# Side-chain swaps in a minibinder against a cyclic nucleotide-binding domain-containing protein

Target sequence: MITMLADLIQKKTGLNEEELAVVLSCFKPFTATKNKLLLEENAVADRLYFINKGCLRLYYSNEDHSISTRFMAFEHTFLTSIVSFISREPSPEYIQAVETSELLVISHYDFFHLRETIPAWDKMYIYILEYGLTVITSKLSSLLTQNATERYRSLLKNNPELIQRLSNANLAAYLNISPETLSRLKSHI

Starting binder, 63 residues: MSLTEQLDALQPRLRKMKNPDERKTAVQEFLRDSIRSANQRNADSELKLFSAFESFIDKLLRR

Here is the predicted structure of the unmutated complex.
Amino acid sequence: MITMLADLIQKKTGLNEEELAVVLSCFKPFTATKNKLLLEENAVADRLYFINKGCLRLYYSNEDHSISTRFMAFEHTFLTSIVSFISREPSPEYIQAVETSELLVISHYDFFHLRETIPAWDKMYIYILEYGLTVITSKLSSLLTQNATERYRSLLKNNPELIQRLSNANLAAYLNISPETLSRLKSHI
Amino acid sequence: MSLTEQLDALQPRLRKMKNPDERKTAVQEFLRDSIRSANQRNADSELKLFSAFESFIDKLLRR
């Protein structure tokens, strides 16, 4: 359960065994059942999640009550509402388990307190922010330069396993296309 | 020119580019330059960049 998190932290920070044990002691296991809300709009994000198994999504509700999925995170990555987590301002978005998920959870307090006592832990903060920037710039590039067909073809090439893993509704949300468009693409590609 | 203004101006600029590879390169250069500028300042600048990118994504997803 905690082996993948430990490997990632060690790889990114170079912590010794004693420092690593202290850091890992701050992460608590939590099972989120499918559809469980982990963060609601207007709450401050007080937790950072590491995904051992499952899938979490970040989404917001539009004025017409439709939802727009901003991001989906899968195994061996972190997820939180980054701006809210760091700035302490209310989150404009929800975090929800897309499927039953096995998580390791660290509080905002523990995360930033570790920076004071384990200097190398700062490398993990930098990694999380830089990873977030990588993810969001990739999404921007896709939205600005690719049409629906190109996004679906890219998924087939780079992450074909998601086609079987995600429901059609969630796959359409992941690609930011309509369910009707996805159905058409699956029929002809 | 603020980051928000630069982002708002990006789509009209891309529409003038007929070559898809040219558009991808322009977007990549813009995003790379924005990240490099924020990294040279501090983590607060990186967070502001992230927030601006999130807001712009929301504009692009709005229908």

The site on this cyclic nucleotide-binding domain-containing protein centred on a largely hydrophobic helical face running from Leu129 to Thr145. Beside it lay the target's Ile82, Val83 and Ile86, and a polar edge including Tyr60, Arg70 and Glu93. The binder's third helix covered most of this surface, while its first two helices reached the end around target Leu144.

All structures and binding outcomes here were predicted by computation, and none was measured. Each candidate was made by swapping binder residues in the best design so far, and was compared with that design.

## Leu47→Gln

Binder Leu47, in the third helix, rested against target Val83 and Ile86. The swap to glutamine lowered predicted affinity. Gln47 kept only the Ile86 contact, and a polar amide probably suited this greasy patch poorly. Leucine stayed.

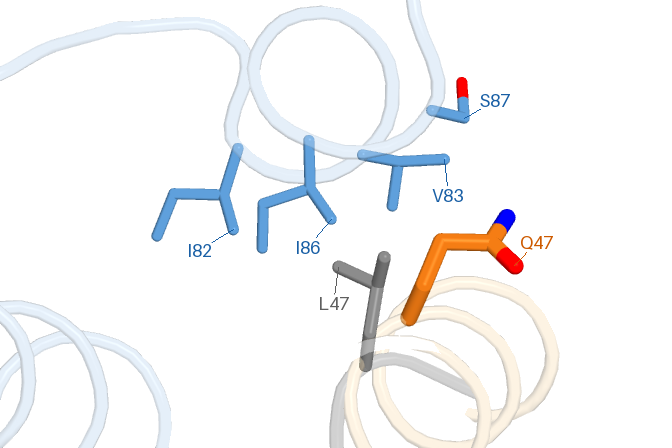
Leu47→Gln beside target Ile82, Val83, Ile86 and Ser87, with the old side chain gray, the new one orange and target residues blue. Throughout, dashed lines are the polar contacts of just the one model drawn; some don't hold up in repeat predictions, and the text doesn't count them.

## Gln11→Arg

Binder Gln11, in the first helix, touched target Leu144. With arginine, modelled binding held steady. Arg11 touched the same leucine and found no partner for its charge, so Gln11 was retained.

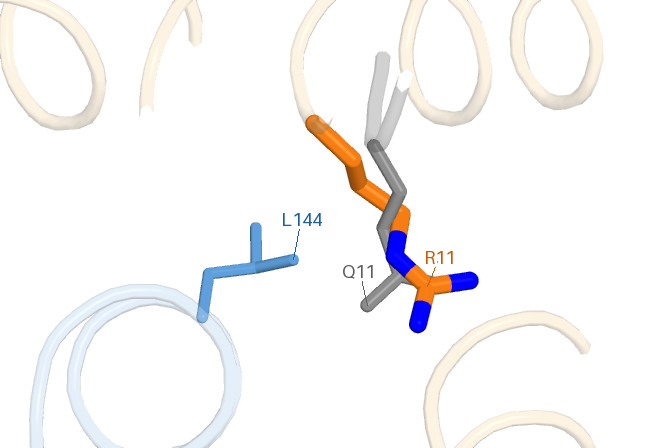
Gln11→Arg beside target Leu144.

## Leu47→Phe

This swap replaced the binder leucine lying on target Val83 and Ile86 with an aromatic ring. The binder was predicted to stick more tightly. Phe47 kept both contacts and added target Ile82, Ser87 and Leu129, suggesting that it filled hydrophobic space leucine had left open. Elsewhere, binder Glu54 gained a hydrogen bond to target Tyr60, while Glu54 and Asp58 lost their salt bridges to target Arg70. This became the best design so far.

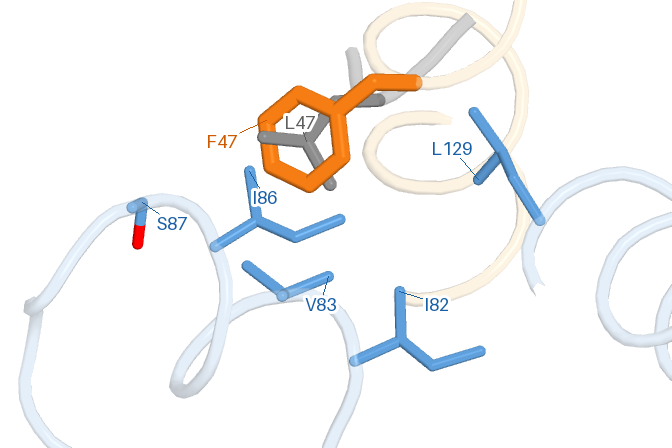
Leu47→Phe among target Ile82, Val83, Ile86, Ser87 and Leu129.

## Lys24→Val

Binder Lys24, in the second helix, leaned on target Thr145. The valine variant's computed interaction was far weaker. Val24 touched target Ser141, Leu144 and Thr145, but the binder shifted on the target and its Gln11 lost Leu144. A side chain branching so near the backbone may have disturbed the helix or its seating. The swap was dropped.

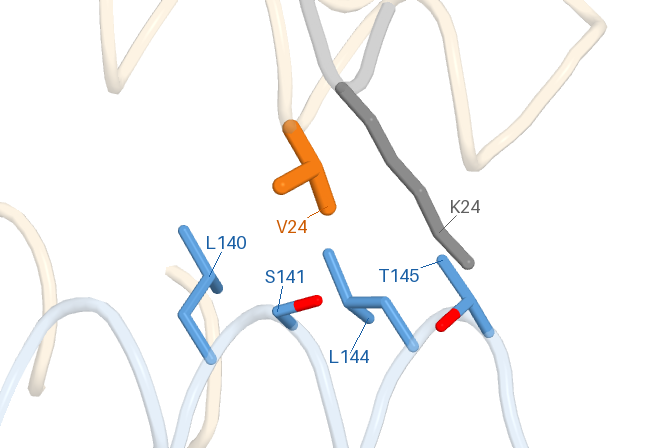
Lys24→Val near target Leu140, Ser141, Leu144 and Thr145, with the old binder overlaid on the new pose.

## Pro20→Lys

Binder Pro20, in the second helix, had no lasting contact with the target. Lysine left predicted affinity about level. Lys20 formed a salt bridge with target Glu150, but such a peripheral pair may barely repay the cost of displacing water. Proline stayed.

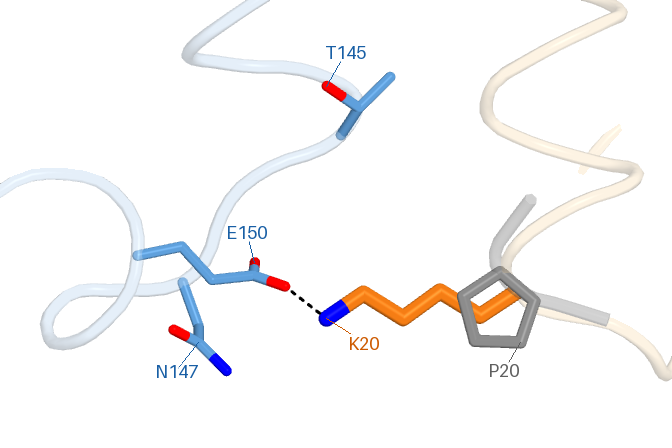
Pro20→Lys near target Thr145, Asn147 and Glu150.

## Leu49→Ser and Phe53→Leu

In the binder's third helix, Leu49 lay against target Leu133, and Phe53 against Ile136 and Leu140. Together the swaps reduced predicted affinity. Ser49 only grazed Leu133, and Leu53 lost Leu140. Thinner hydrophobic cover was the likely cause, though neither swap could be blamed alone. Both were discarded.

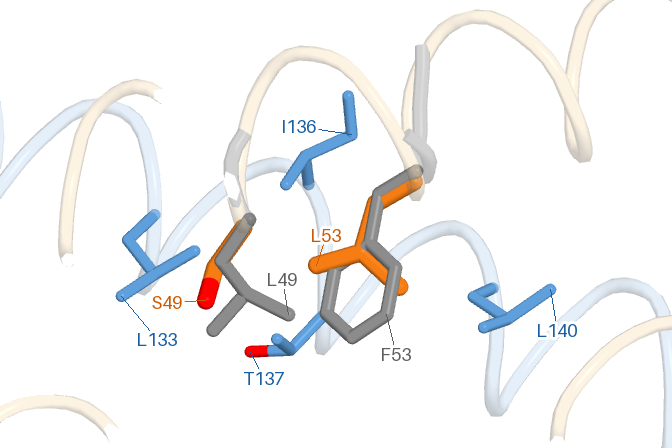
Leu49→Ser and Phe53→Leu facing target Leu133, Ile136, Thr137 and Leu140.

## Gln40→Arg

Binder Gln40 sat in the loop before the third helix, clear of the target. With arginine there, modelled binding was essentially unchanged. Arg40 also made no persistent contact and was not kept.

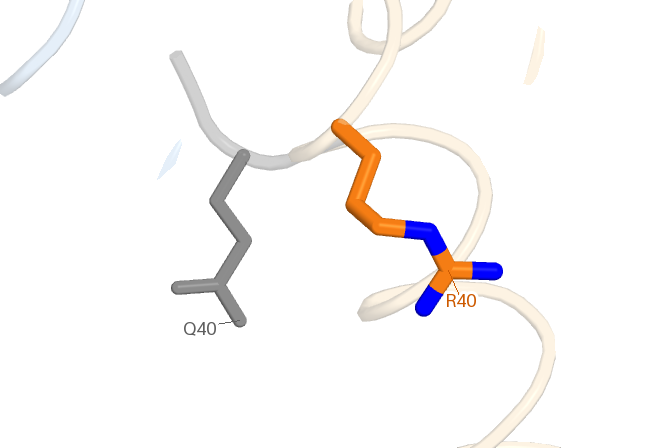
Gln40→Arg with the old binder overlaid on the new pose and no target residue near enough to draw.

## Arg41→Tyr

Binder Arg41, in the same loop, had no regular partner on the target. The tyrosine variant was expected to stick about as tightly as before. Its ring found nothing stable to lie against, and arginine stayed.

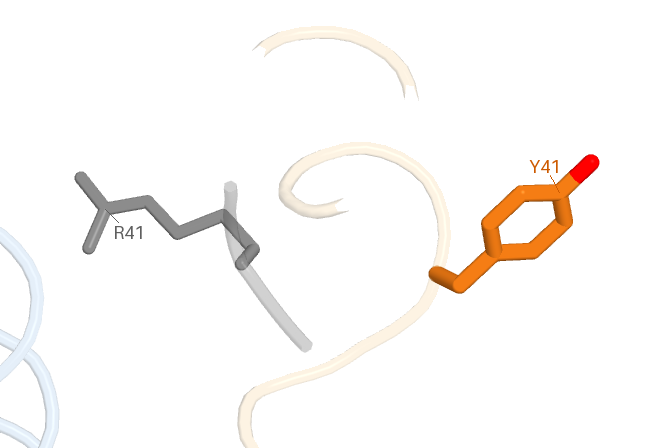
Arg41→Tyr with the old binder overlaid on the new pose and no target residue within drawing range.

## Asp58→Trp

Binder Asp58, late in the third helix, touched target Tyr60. Tryptophan preserved the computed strength of the interaction. Trp58 also met Tyr60, but binder Arg62 lost that tyrosine and its hydrogen bond to the backbone of target Pro92. The ring may simply have traded one interaction for another, and it was not adopted.

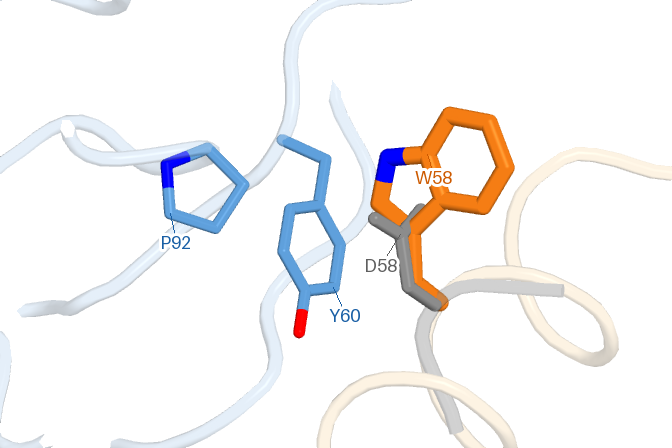
Asp58→Trp beside target Tyr60 and Pro92.

## Ala43→Met

Binder Ala43, early in the third helix, only brushed target Tyr125 and Leu129. Predicted affinity with methionine was about the same. Met43 settled against target Tyr125, Ile126 and Leu129, but binder Glu46 lost Leu129, Phe47 lost Ile82, and Glu54 traded its Tyr60 hydrogen bond for an Arg70 salt bridge. Gains and losses may have cancelled. Alanine stayed.

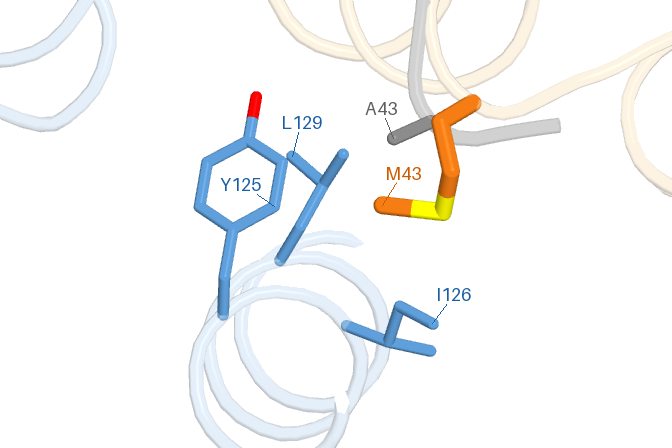
Ala43→Met beside target Tyr125, Ile126 and Leu129.

## Lys24→Tyr

Here the binder lysine touching target Thr145 became tyrosine. Predicted affinity stayed near baseline. Tyr24 only skimmed target Ser141 and Thr145, while binder Gln28 gained a hydrogen bond to Ser141. Lysine was retained but appeared dispensable, which suggested that the earlier loss came from valine itself.

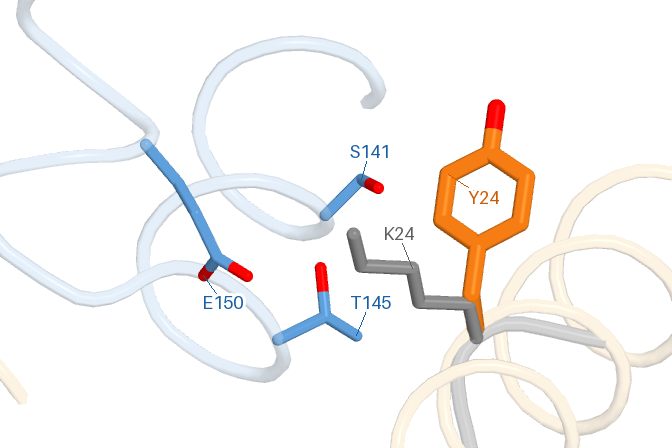
Lys24→Tyr near target Ser141, Thr145 and Glu150.

## Glu46→Leu and Ile57→Val

Binder Glu46 lay against target Leu129, Leu133 and the like-charged Glu130. Further along the third helix, Ile57 touched target Arg70, Ile136, Lys139, Leu140 and Leu143. With both swaps, modelled binding improved.

Leu46 met target Ile126, Leu129 and Leu133, while the smaller Val57 gave up Lys139 and Leu143, and binder Leu61 gained Arg70. Replacing a repelled acid with a hydrophobic side chain was a plausible explanation, but neither swap was tested alone. Both were carried into the new best design so far.

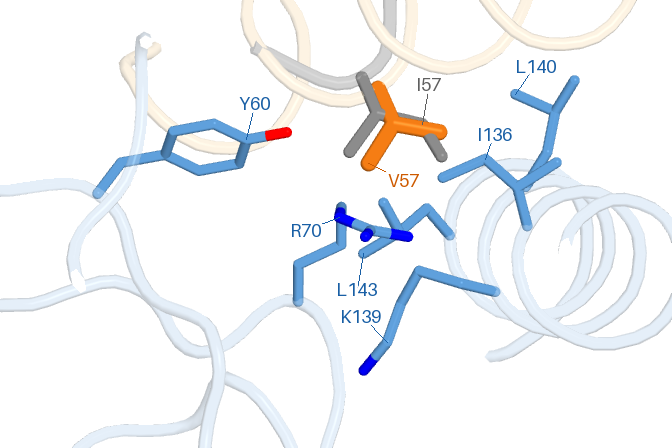
Ile57→Val, one swap of the pair, among target Tyr60, Arg70, Ile136, Lys139, Leu140 and Leu143.

## Glu54→Gln

Binder Glu54 hydrogen-bonded to target Tyr60 and touched Val83, though it sat near the target's acidic Glu93. With glutamine, the binder was predicted to stick less tightly. Gln54 lay against target Arg70 instead, and binder Phe47 lost target Ser87. Losing the hydrogen bond might have outweighed any relief from repulsion, but this was a tentative reading. Glutamate stayed.

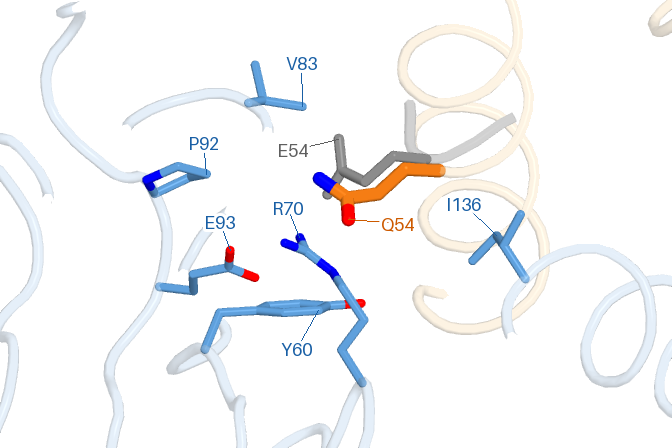
Glu54→Gln among target Tyr60, Arg70, Val83, Pro92, Glu93 and Ile136.

## Pro20→Lys with Leu46 and Val57 in place

Binder Pro20 still made no consistent target contact when lysine was tried on the updated design. The computed interaction kept roughly the same strength. Lys20 again formed a salt bridge with target Glu150, to no evident benefit, and was left out.

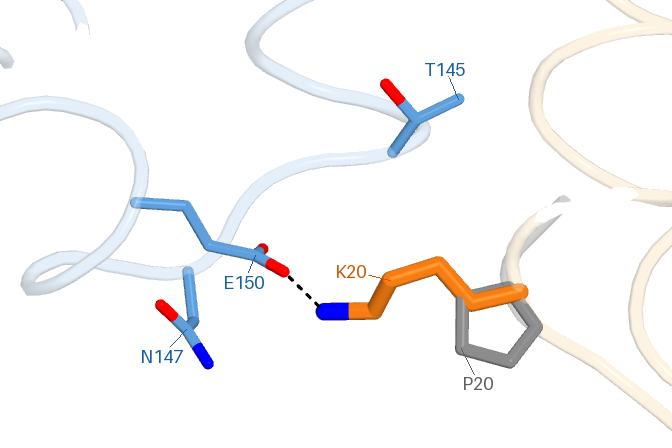
Pro20→Lys near target Thr145, Asn147 and Glu150.

## Phe53→Ile and Arg63→Asn

Binder Phe53 now spanned target Leu133, Ile136, Thr137 and Leu140, while the binder's terminal Arg63 had no stable contact. The pair lowered predicted affinity. Ile53 reached only Ile136 and Leu140, Asn63 stayed free, and binder Glu54 lost its hydrogen bond to target Tyr60. Removal of the ring was the likelier cause, although it was not isolated. Neither swap was kept.

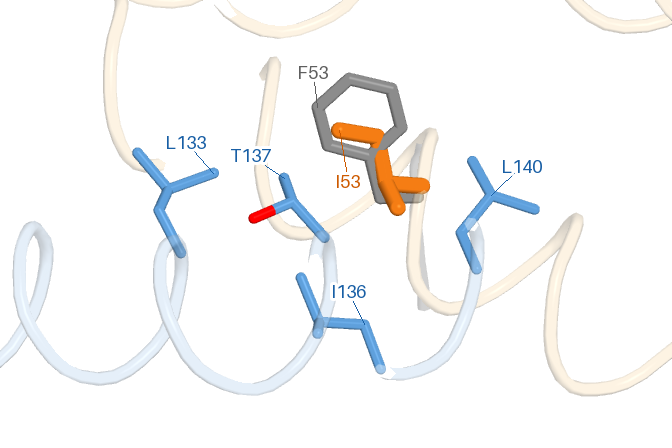
Phe53→Ile, one swap of the pair, facing target Leu133, Ile136, Thr137 and Leu140.

## Ala52→Thr and Glu54→Gln

Binder Ala52, in the third helix, did not engage the target, while Glu54 contacted target Tyr60 and Val83. With both swapped, predicted affinity remained about level. Thr52 made no lasting contact, and Gln54 lay against target Arg70 and Ile136. The contacts did not explain why the pair was tolerated when Gln54 alone was not, which cast doubt on the importance of the Tyr60 hydrogen bond. The pair was not adopted.

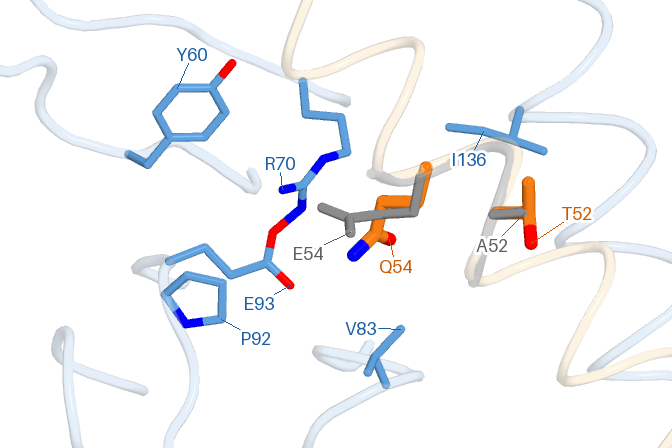
Ala52→Thr and Glu54→Gln with target Tyr60, Arg70, Val83, Pro92, Glu93 and Ile136.

## The resulting design

The best design overall carried Glu46→Leu, Leu47→Phe and Ile57→Val. It was predicted to bind better than the starting design, and its interface was modelled with confidence.

Final binder: MSLTEQLDALQPRLRKMKNPDERKTAVQEFLRDSIRSANQRNADSLFKLFSAFESFVDKLLRR

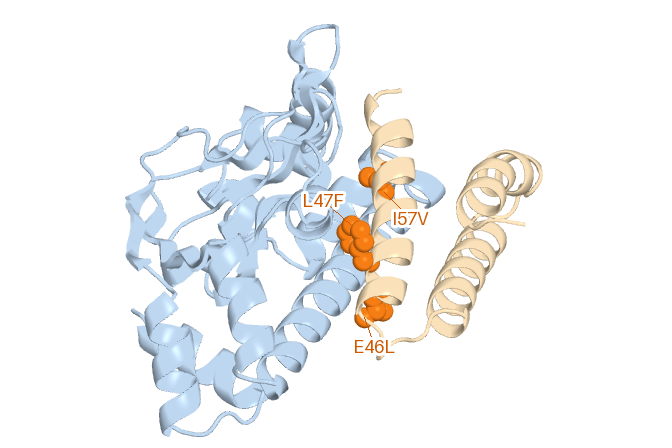
The whole final complex, with the target pale blue, the binder pale orange and the side chains that differ from the start as orange spheres.

## What this target wants from a binder

The predictions favored a continuous hydrophobic stripe along the binder's third helix. The clearest preference was at position 47, where phenylalanine did better than leucine, and leucine better than glutamine, against target Val83 and Ile86. Binder Phe50, never varied, linked that patch to target Leu133 and Ile136. Leu49 and Phe53 appeared worth keeping, and Leu46 with Val57 was favored as a pair. Binder Phe56, Leu60 and Leu61 extended the stripe over target Leu140 and Leu143, though they too went untested.

At the polar edge, glutamate was the safer choice at binder position 54, on mixed evidence. Added charge at 11, 20 or 40 and larger nonpolar or aromatic groups at 24, 41, 43 or 58 brought no predicted gain. The predictions argued against a polar amide at 47, against shrinking 49 and 53 together, and most strongly against valine at 24, which moved the binder on its site.